Designing a minibinder for the SOSS complex subunit B homolog

The target is the SOSS complex subunit B homolog from seed plants (Spermatophyta).

Target sequence: MRRAIQLKDIVPAATNTVNTQFILLEKGSIAQDGKEMTCLALVADATASVHFQMWGSECKTFEPGNIIHLADGIFSYHKNNLVLRAGKRGKAEKVGEFTMLFVETPNMSEIRGARDPNNPKKFVQEATVSPHSKIFTPSR

Starting binder sequence: MSKEEREKIIRQIINHAKLMWRKIRGFERLKEENGEPSDEEIEKFVRRAINLMRVMEKLIEELEKSQ

The two are predicted to dock like this:
């Protein structure tokens, strides 16, 4: 089950279906969510960027410049924010660093999704609210 | 080397500059949240920055070889 998908093509879903690879650009602040340490990060591949929600040891394991492979990840809303994450069933692991090409726009966490009227189990992109992250300032 | 390969190397160099900018912002955020950084935090930042610059140097060398 190793079909990789580019970030521009990810679609919100409540299932562990995302297999992708990206470079970590910037980490946000480490916060507490109950007993769990959390950290939001800006990540990107050659096609798009997105917000990657890290939990627990992931928050300290990954650093800017790391190239991360995500297996069986989830792209879905968490506390009204659209984020990519590993969850309990997925796995994120460092596979390299620095040399991956990336773009910062569009940021996939800043899209609006809606359910397909012809298939309510499927999300489609409605419109982009912003082409760049509203959390991580564009580098230009 | 081919035109495509040269353009990819140039894009990588530009990406490395953006990544360095992102590292500096991350370090500044740490200072704002936690106050003065520890010697360990400083050493880590410098070491990672040096590694990033070494990759940049290799990319520049590849461009120079293509003349």
């Amino acid at each position: 089950m190793r079909r990789a998908i580019q970030l521009k093509d990810i679609v919100p879903a409540a299932t562990n279906t995302v297999n992708t690879q990206f470079i970590l650009l910037e980490k946000g602040s480490i916060a507490q969510d109950g007993k769990e340490m959390t950290c939001l990060a800006l990540v990107a591949d050659a096609t798009a960027s997105v917000h990657f929600q890290m939990w627990g040891s992931e928050c300290k394991t990954f650093e800017p410049g790391n190239i991360i492979h995500l297996a069986d990840g989830i792209f879905s809303y968490h506390k009204n924010n659209l984020v990519l994450r590993a969850g309990k069933r997925g796995k994120a692991e460092k596979v390299g660093e620095f040399t991956m090409l990336f773009v910062e726009t569009p940021n996939m966490s800043e899209i609006r999704g809606a359910r397909d009227p012809n298939n309510p189990k499927k999300f489609v992109q409605e419109a982009t609210v912003s082409p760049h992250s509203k959390i991580f300032t564009p580098s230009r | 080397m081919s035109k495509e390969e040269r353009e990819k190397i140039i894009r990588q160099i530009i990406n490395h500059a953006k990544l360095m900018w992102r590292k500096i912002r991350g370090f500044e955020r740490l200072k704002e949240e936690n106050g003065e950084p520890s010697d360990e935090e400083i050493e880590k930042f410098v070491r990672r920055a040096i590694n990033l610059m070494r990759v940049m140097e290799k990319l520049i060398e590849e461009l120079e070889k293509s003349q």

Every structure here is modeled, and every effect on binding is predicted rather than measured.

Trial 1. The first mutation is Asn15 to Met, in the binder's first helix. Asn15 rests against the target's Phe102 and hydrogen-bonds to its backbone. The change is predicted to weaken binding, so the starting design remains the incumbent. No reliable pose emerges, but Met lacks the amide that made that bond, which may matter.

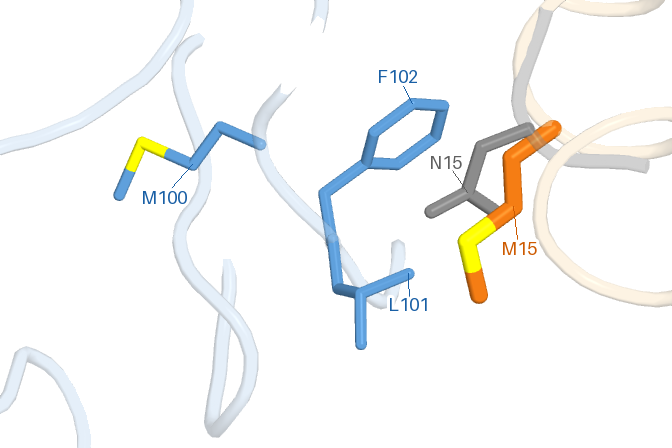
Asn15 to Met near target Leu101 and Phe102, with the old side chain gray, the new one orange and target residues blue. Here and below, any dashes link polar atoms that lie close in one sampled model; some don't hold up in repeat predictions, and the text doesn't count them.

Trial 2. Arg22 to Asp replaces a first-helix residue that touches the target's Leu25, forms salt bridges with its Glu26 and Glu104, and hydrogen-bonds to its Thr137 backbone. The variant is a far poorer predicted binder. Its placement is uncertain, though repulsion between Asp and the glutamates is a likely cause.

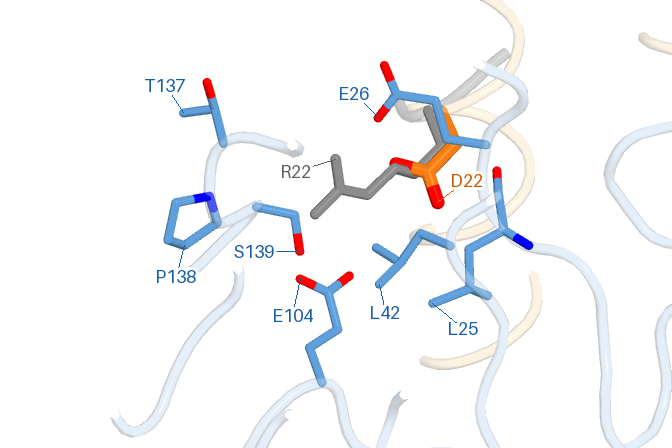
Arg22 to Asp, overlaid on the incumbent's pose, near target Glu26 and Glu104.

Trial 3. In the second helix, Asn51 to Lys alters a residue lying against the target's Phe98. This is predicted to strengthen binding, and the variant becomes the incumbent. Lys51 keeps that contact and adds a salt bridge to target Glu97, probably helping because its long chain can lie along the ring while delivering a positive charge.

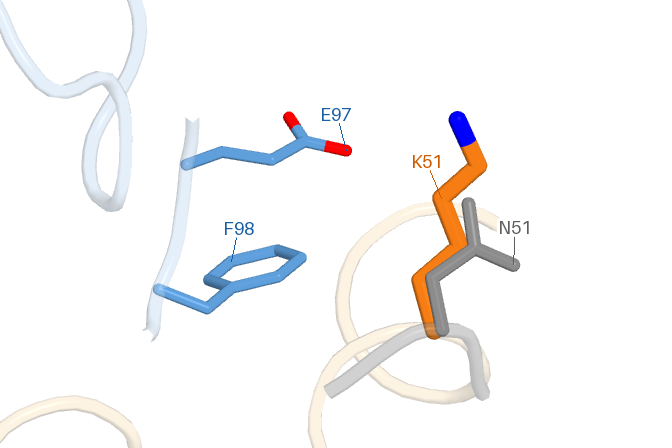
Asn51 to Lys beside target Glu97 and Phe98.

Trial 4. Asn15 to Phe puts an aromatic ring in place of the amide bonded to the target's Phe102 backbone. Binding is predicted to weaken sharply. There is no dependable pose, so extra bulk and lost polarity are only possible explanations.

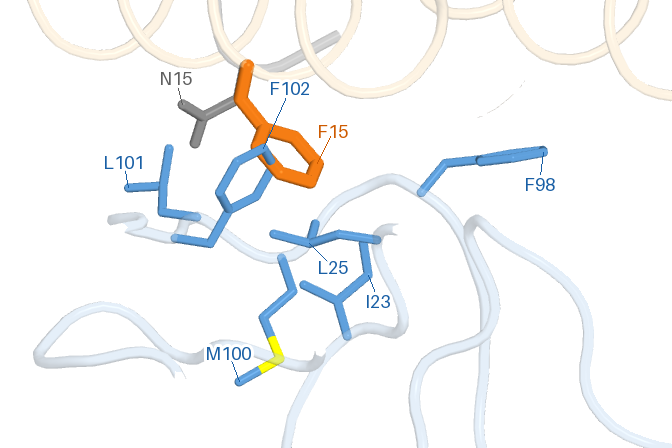
Asn15 to Phe, overlaid on the incumbent's pose, near target Met100 and Phe102.

Trial 5. Asn15 to Asp keeps the shape that sits against the target's Phe102 and adds a negative charge. The result is a poorer predicted binder. Both the packing and the backbone hydrogen bond survive, so the contacts do not explain the drop. Partly burying a charge may be costly.

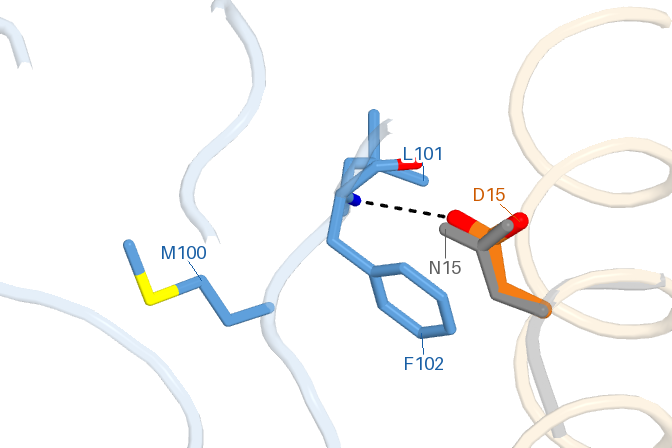
Asn15 to Asp beside target Leu101 and Phe102.

Trial 6. Leu19 to Arg changes a first-helix residue nestled among the target's Leu25, Gly65 and Phe98. It is predicted to weaken binding greatly. No convincing complex results, and this greasy patch is presumably a poor home for a long, charged side chain.

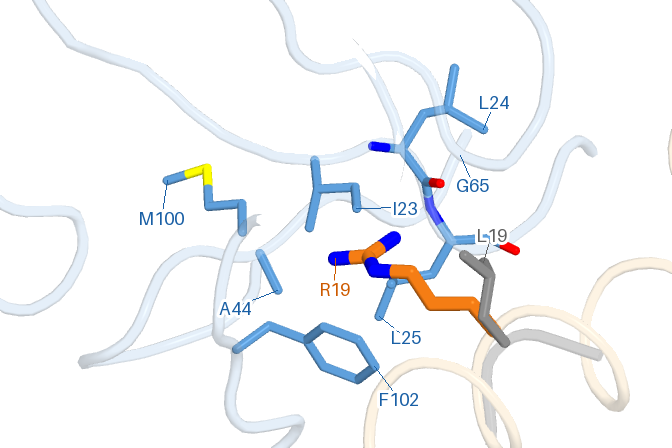
Leu19 to Arg, overlaid on the incumbent's pose, near target Leu25 and Gly65.

Trial 7. Leu19 to Arg now comes with Glu33 to Lys. Leu19 occupies the same greasy patch, while Glu33 hydrogen-bonds to the target's Ser29. The pair makes a far poorer predicted binder, with no trustworthy pose. Arg19 alone could account for that, leaving the effect of Lys33 unknown.

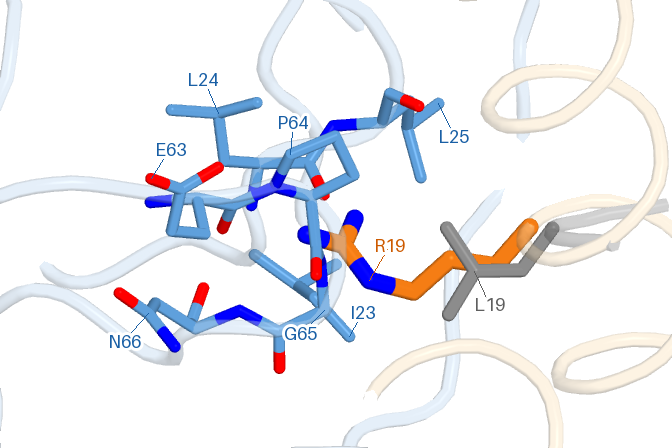
Leu19 to Arg, overlaid on the incumbent's pose, near target Ile23, Leu25 and Gly65.

Trial 8. Lys18 to Met and Leu52 to Lys change one residue in each helix. Lys18 touches the target's Phe102, and Leu52 its Phe98. Together they are predicted to weaken binding severely. The binder cannot be placed reliably. Trading leucine for a charge beside the ring may be responsible, but neither mutation is isolated.

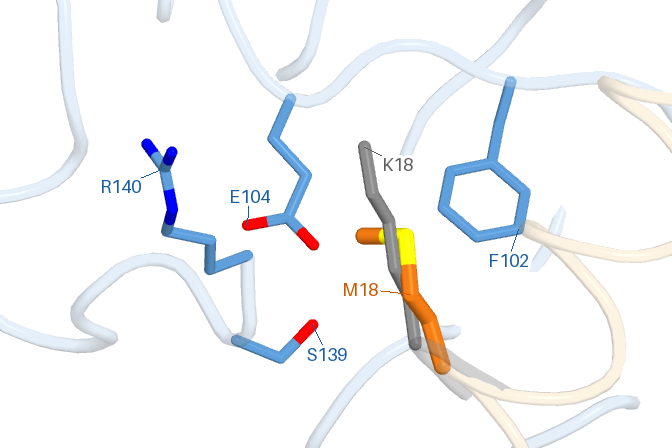
Lys18 to Met near target Phe102 and Glu104.

Trial 9. Gln12 to Leu swaps a first-helix residue that leans on the target's Leu101. The variant is a better predicted binder and takes over as incumbent, with Lys51 retained. Leu12 meets the same neighbor, and binder Trp21 picks up a contact with target Thr137. A hydrophobic side chain probably suits the target's leucine better than a polar amide does.

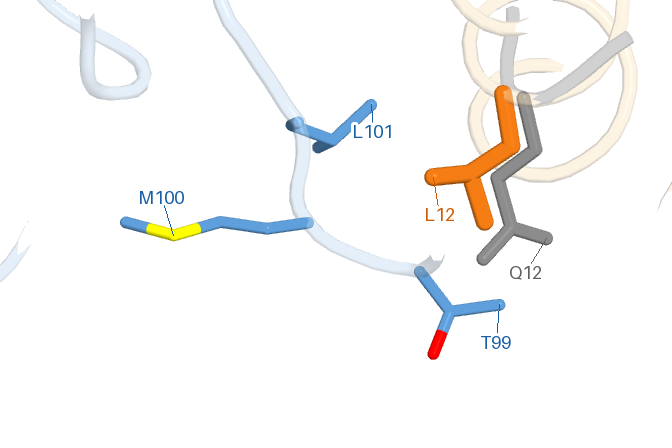
Gln12 to Leu beside target Thr99, Met100 and Leu101.

Trial 10. Lys18 to Glu reverses the charge of a residue that only grazes the target's Phe102 and Ser139. Predicted binding is essentially unchanged, and the incumbent stays. Glu18 lies against target Phe102 and near the like-charged Glu104, suggesting that charge matters little at this position.

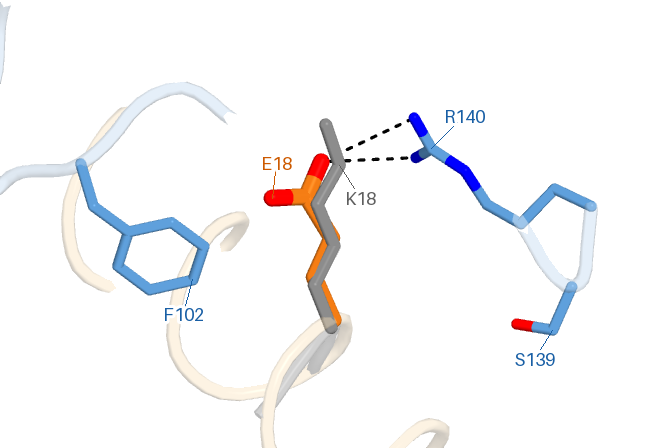
Lys18 to Glu near target Phe102 and Ser139.

Trial 11. Arg22 to Leu and Arg25 to Lys replace arginines that both pair with the target's Glu26 and hydrogen-bond to its Thr137. Arg22 also pairs with target Glu104. The combination is predicted to weaken binding. Leu22 still touches target Leu25 and Glu26, and Lys25 keeps its salt bridge, but the other polar links vanish. Their loss probably hurts, though the blame cannot be divided.

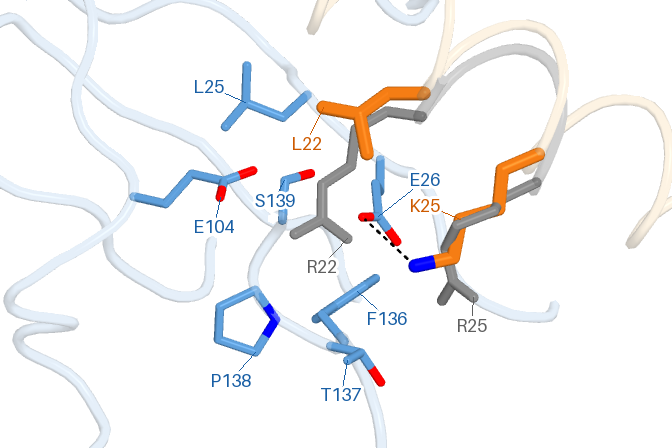
Arg22 to Leu and Arg25 to Lys near target Glu26, Glu104 and Thr137.

Trial 12. Arg22 to Asp is tried on the current incumbent, where the arginine still bridges the target's Glu26 and Glu104. Once more it gives a far poorer predicted binder with no settled pose. The gains at binder positions 12 and 51 apparently cannot offset an acid facing acids.

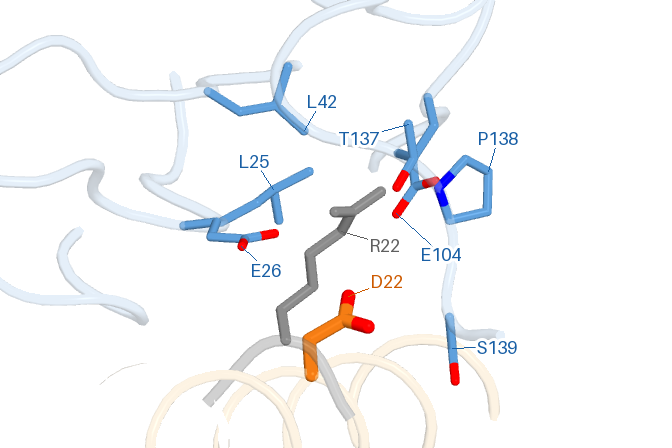
Arg22 to Asp near target Leu25, Glu26 and Glu104.

Trial 13. Asn15 to Tyr exchanges the amide bonded to the target's Phe102 backbone for a hydroxyl-bearing ring. Binding is predicted to weaken. Tyr15 touches target Leu101 and Phe102 without that bond, and binder Lys8 and Arg11 lose their hold on Leu101. Although contacts appear elsewhere, the ring may disturb how the helix sits.

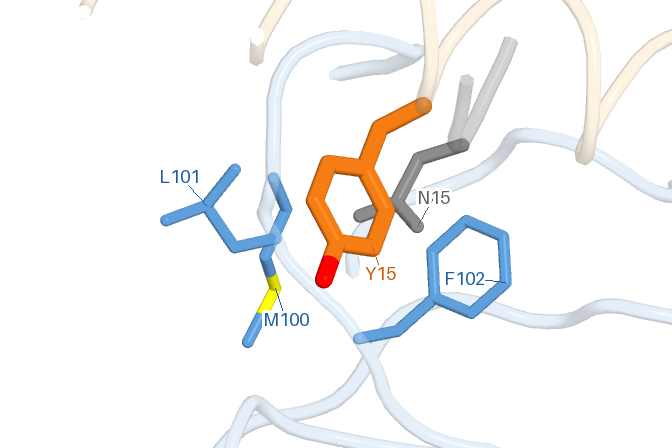
Asn15 to Tyr beside target Leu101 and Phe102.

Trial 14. Trp21 to Ile is paired with Val55 to Ser. Trp21, in the first helix, covers the target's Thr137, Pro138 and Ser139, while Val55, in the second, touches its Phe98. This far better predicted binder becomes the incumbent. Ile21 touches only target Ser139, and Ser55 keeps the ring contact while hydrogen-bonding to target Thr99. Binder Leu19 reaches target Ile23 and binder Arg25 bonds to the target's Thr137 backbone, though Asn15 loses its backbone bond. The new hydroxyl or the reduced bulk may improve the fit, but neither mutation can be credited alone.

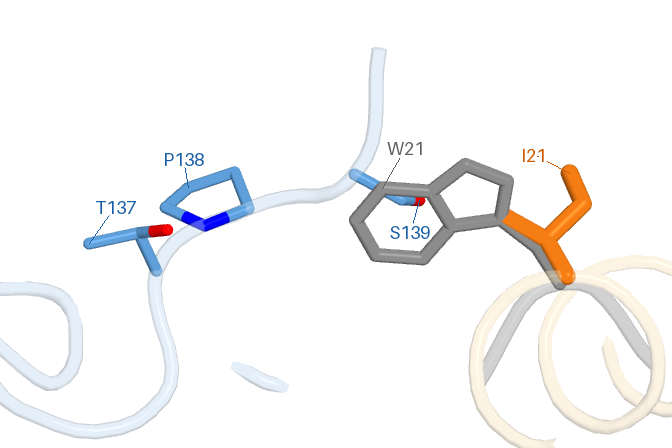
Trp21 to Ile beside target Thr137, Pro138 and Ser139.

Trial 15. Arg22 to Glu alters the residue that bridges the target's Glu26 and Glu104 and now bonds to its backbone at Phe136 and Thr137. This is predicted to weaken binding drastically. Glu22 sits close to those same glutamates, and binder Arg25 loses its salt bridge. Charge repulsion would explain both this result and those with Asp.

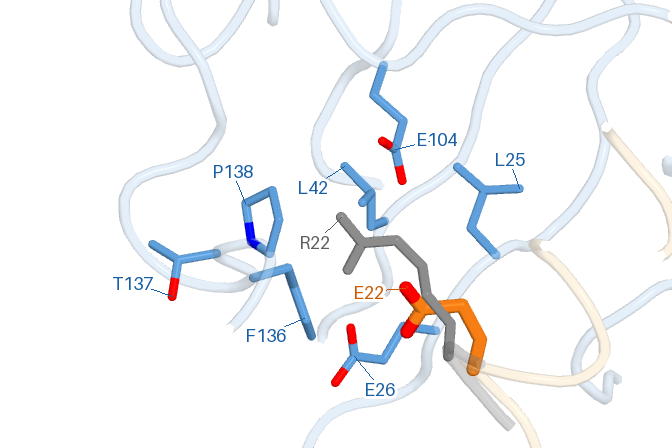
Arg22 to Glu near target Glu26 and Glu104.

Trial 16. Lys18 to Leu removes the charge from a side chain resting on the target's Phe102. The variant is a comparable predicted binder and is not kept. Leu18 makes the same contact, and small gains and losses elsewhere may cancel out.

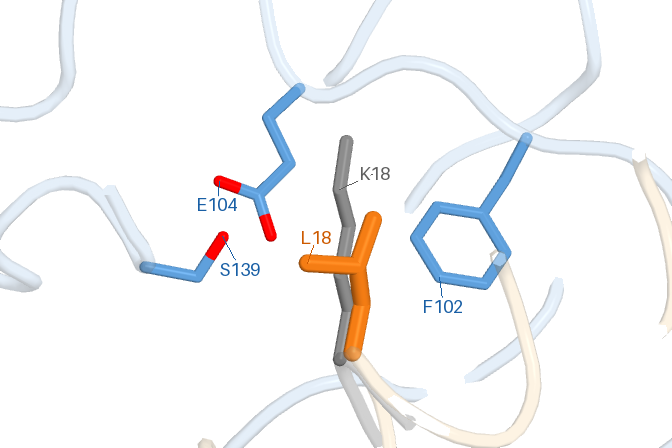
Lys18 to Leu near target Phe102, Glu104 and Ser139.

Trial 17. Arg29 to Leu replaces a first-helix residue that pairs with the target's Glu26 and hydrogen-bonds to its Lys27 backbone. Predicted binding holds about level, leaving the incumbent in place. Leu29 merely brushes that glutamate. The lost links may be dispensable because binder Arg22 and Arg25 already engage it.

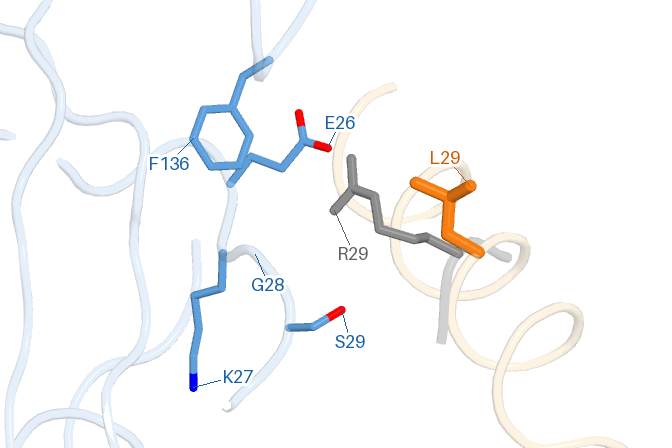
Arg29 to Leu near target Glu26 and Lys27.

Trial 18. Asn15 to Arg comes with Lys51 to Phe. Asn15 touches the target's Phe102, while Lys51 pairs with its Glu97 and lies on its Phe98. The outcome is a poorer predicted binder. It adopts a different pose, with Arg15 bridging target Glu26 and Glu104, and Phe51 against target Thr99, Met100 and Leu101. With the binder repositioned, the cost cannot be assigned to either mutation.

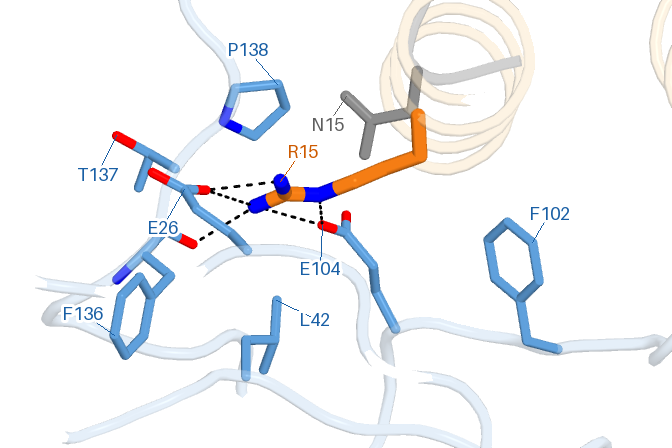
Asn15 to Arg, with the incumbent overlaid on the new pose, near target Glu26, Phe102 and Glu104.

Trial 19. Leu52 to Pro changes a second-helix residue pressed against the target's Phe98. It is predicted to weaken binding greatly. Pro52 still touches the ring, but binder Lys44 loses its salt bridge to target Glu63. Proline cannot donate a backbone hydrogen bond, so it probably distorts the helix.

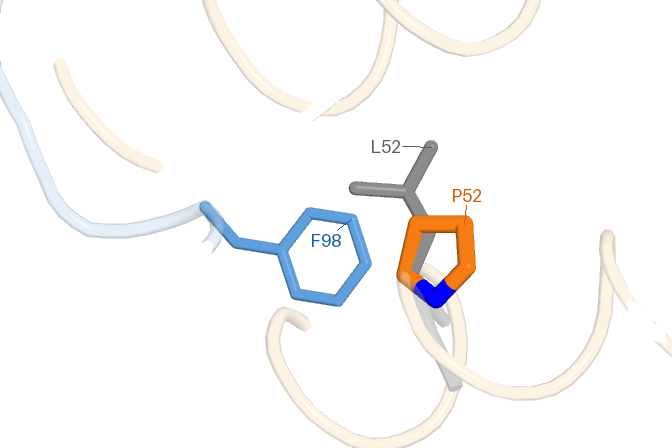
Leu52 to Pro beside target Phe98.

The best design is the one from trial 14, a far better predicted binder than the start. It carries Gln12 to Leu, Trp21 to Ile, Asn51 to Lys and Val55 to Ser.

Final binder sequence: MSKEEREKIIRLIINHAKLMIRKIRGFERLKEENGEPSDEEIEKFVRRAIKLMRSMEKLIEELEKSQ

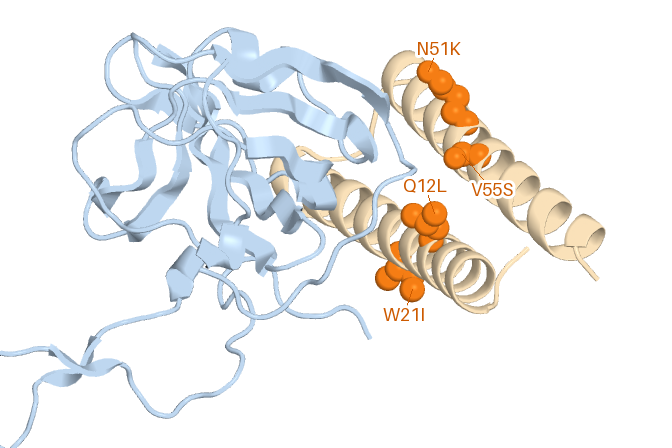
The final complex, with the target pale blue, the binder pale orange and side chains that differ from the start as orange spheres.

The predictions favor a binder that covers the target's greasy surface and meets its acids with positive charge. That means leucines at binder positions 12, 19 and 52, which between them cover target Ile23, Leu25, Phe98 and Leu101. It also means Arg22, probably supported by Arg25, at the target's Glu26 and Glu104 patch, and Lys51 beside its Glu97. At binder position 15, small, neutral Asn outranks every replacement tried. Ile21 and Ser55 are favored as a pair, while positions 18 and 29 tolerate the single mutations tested. The changes to avoid are an acid at 22, a charge in the greasy patch at 19, bulk or charge at 15, and proline, or possibly lysine, at 52.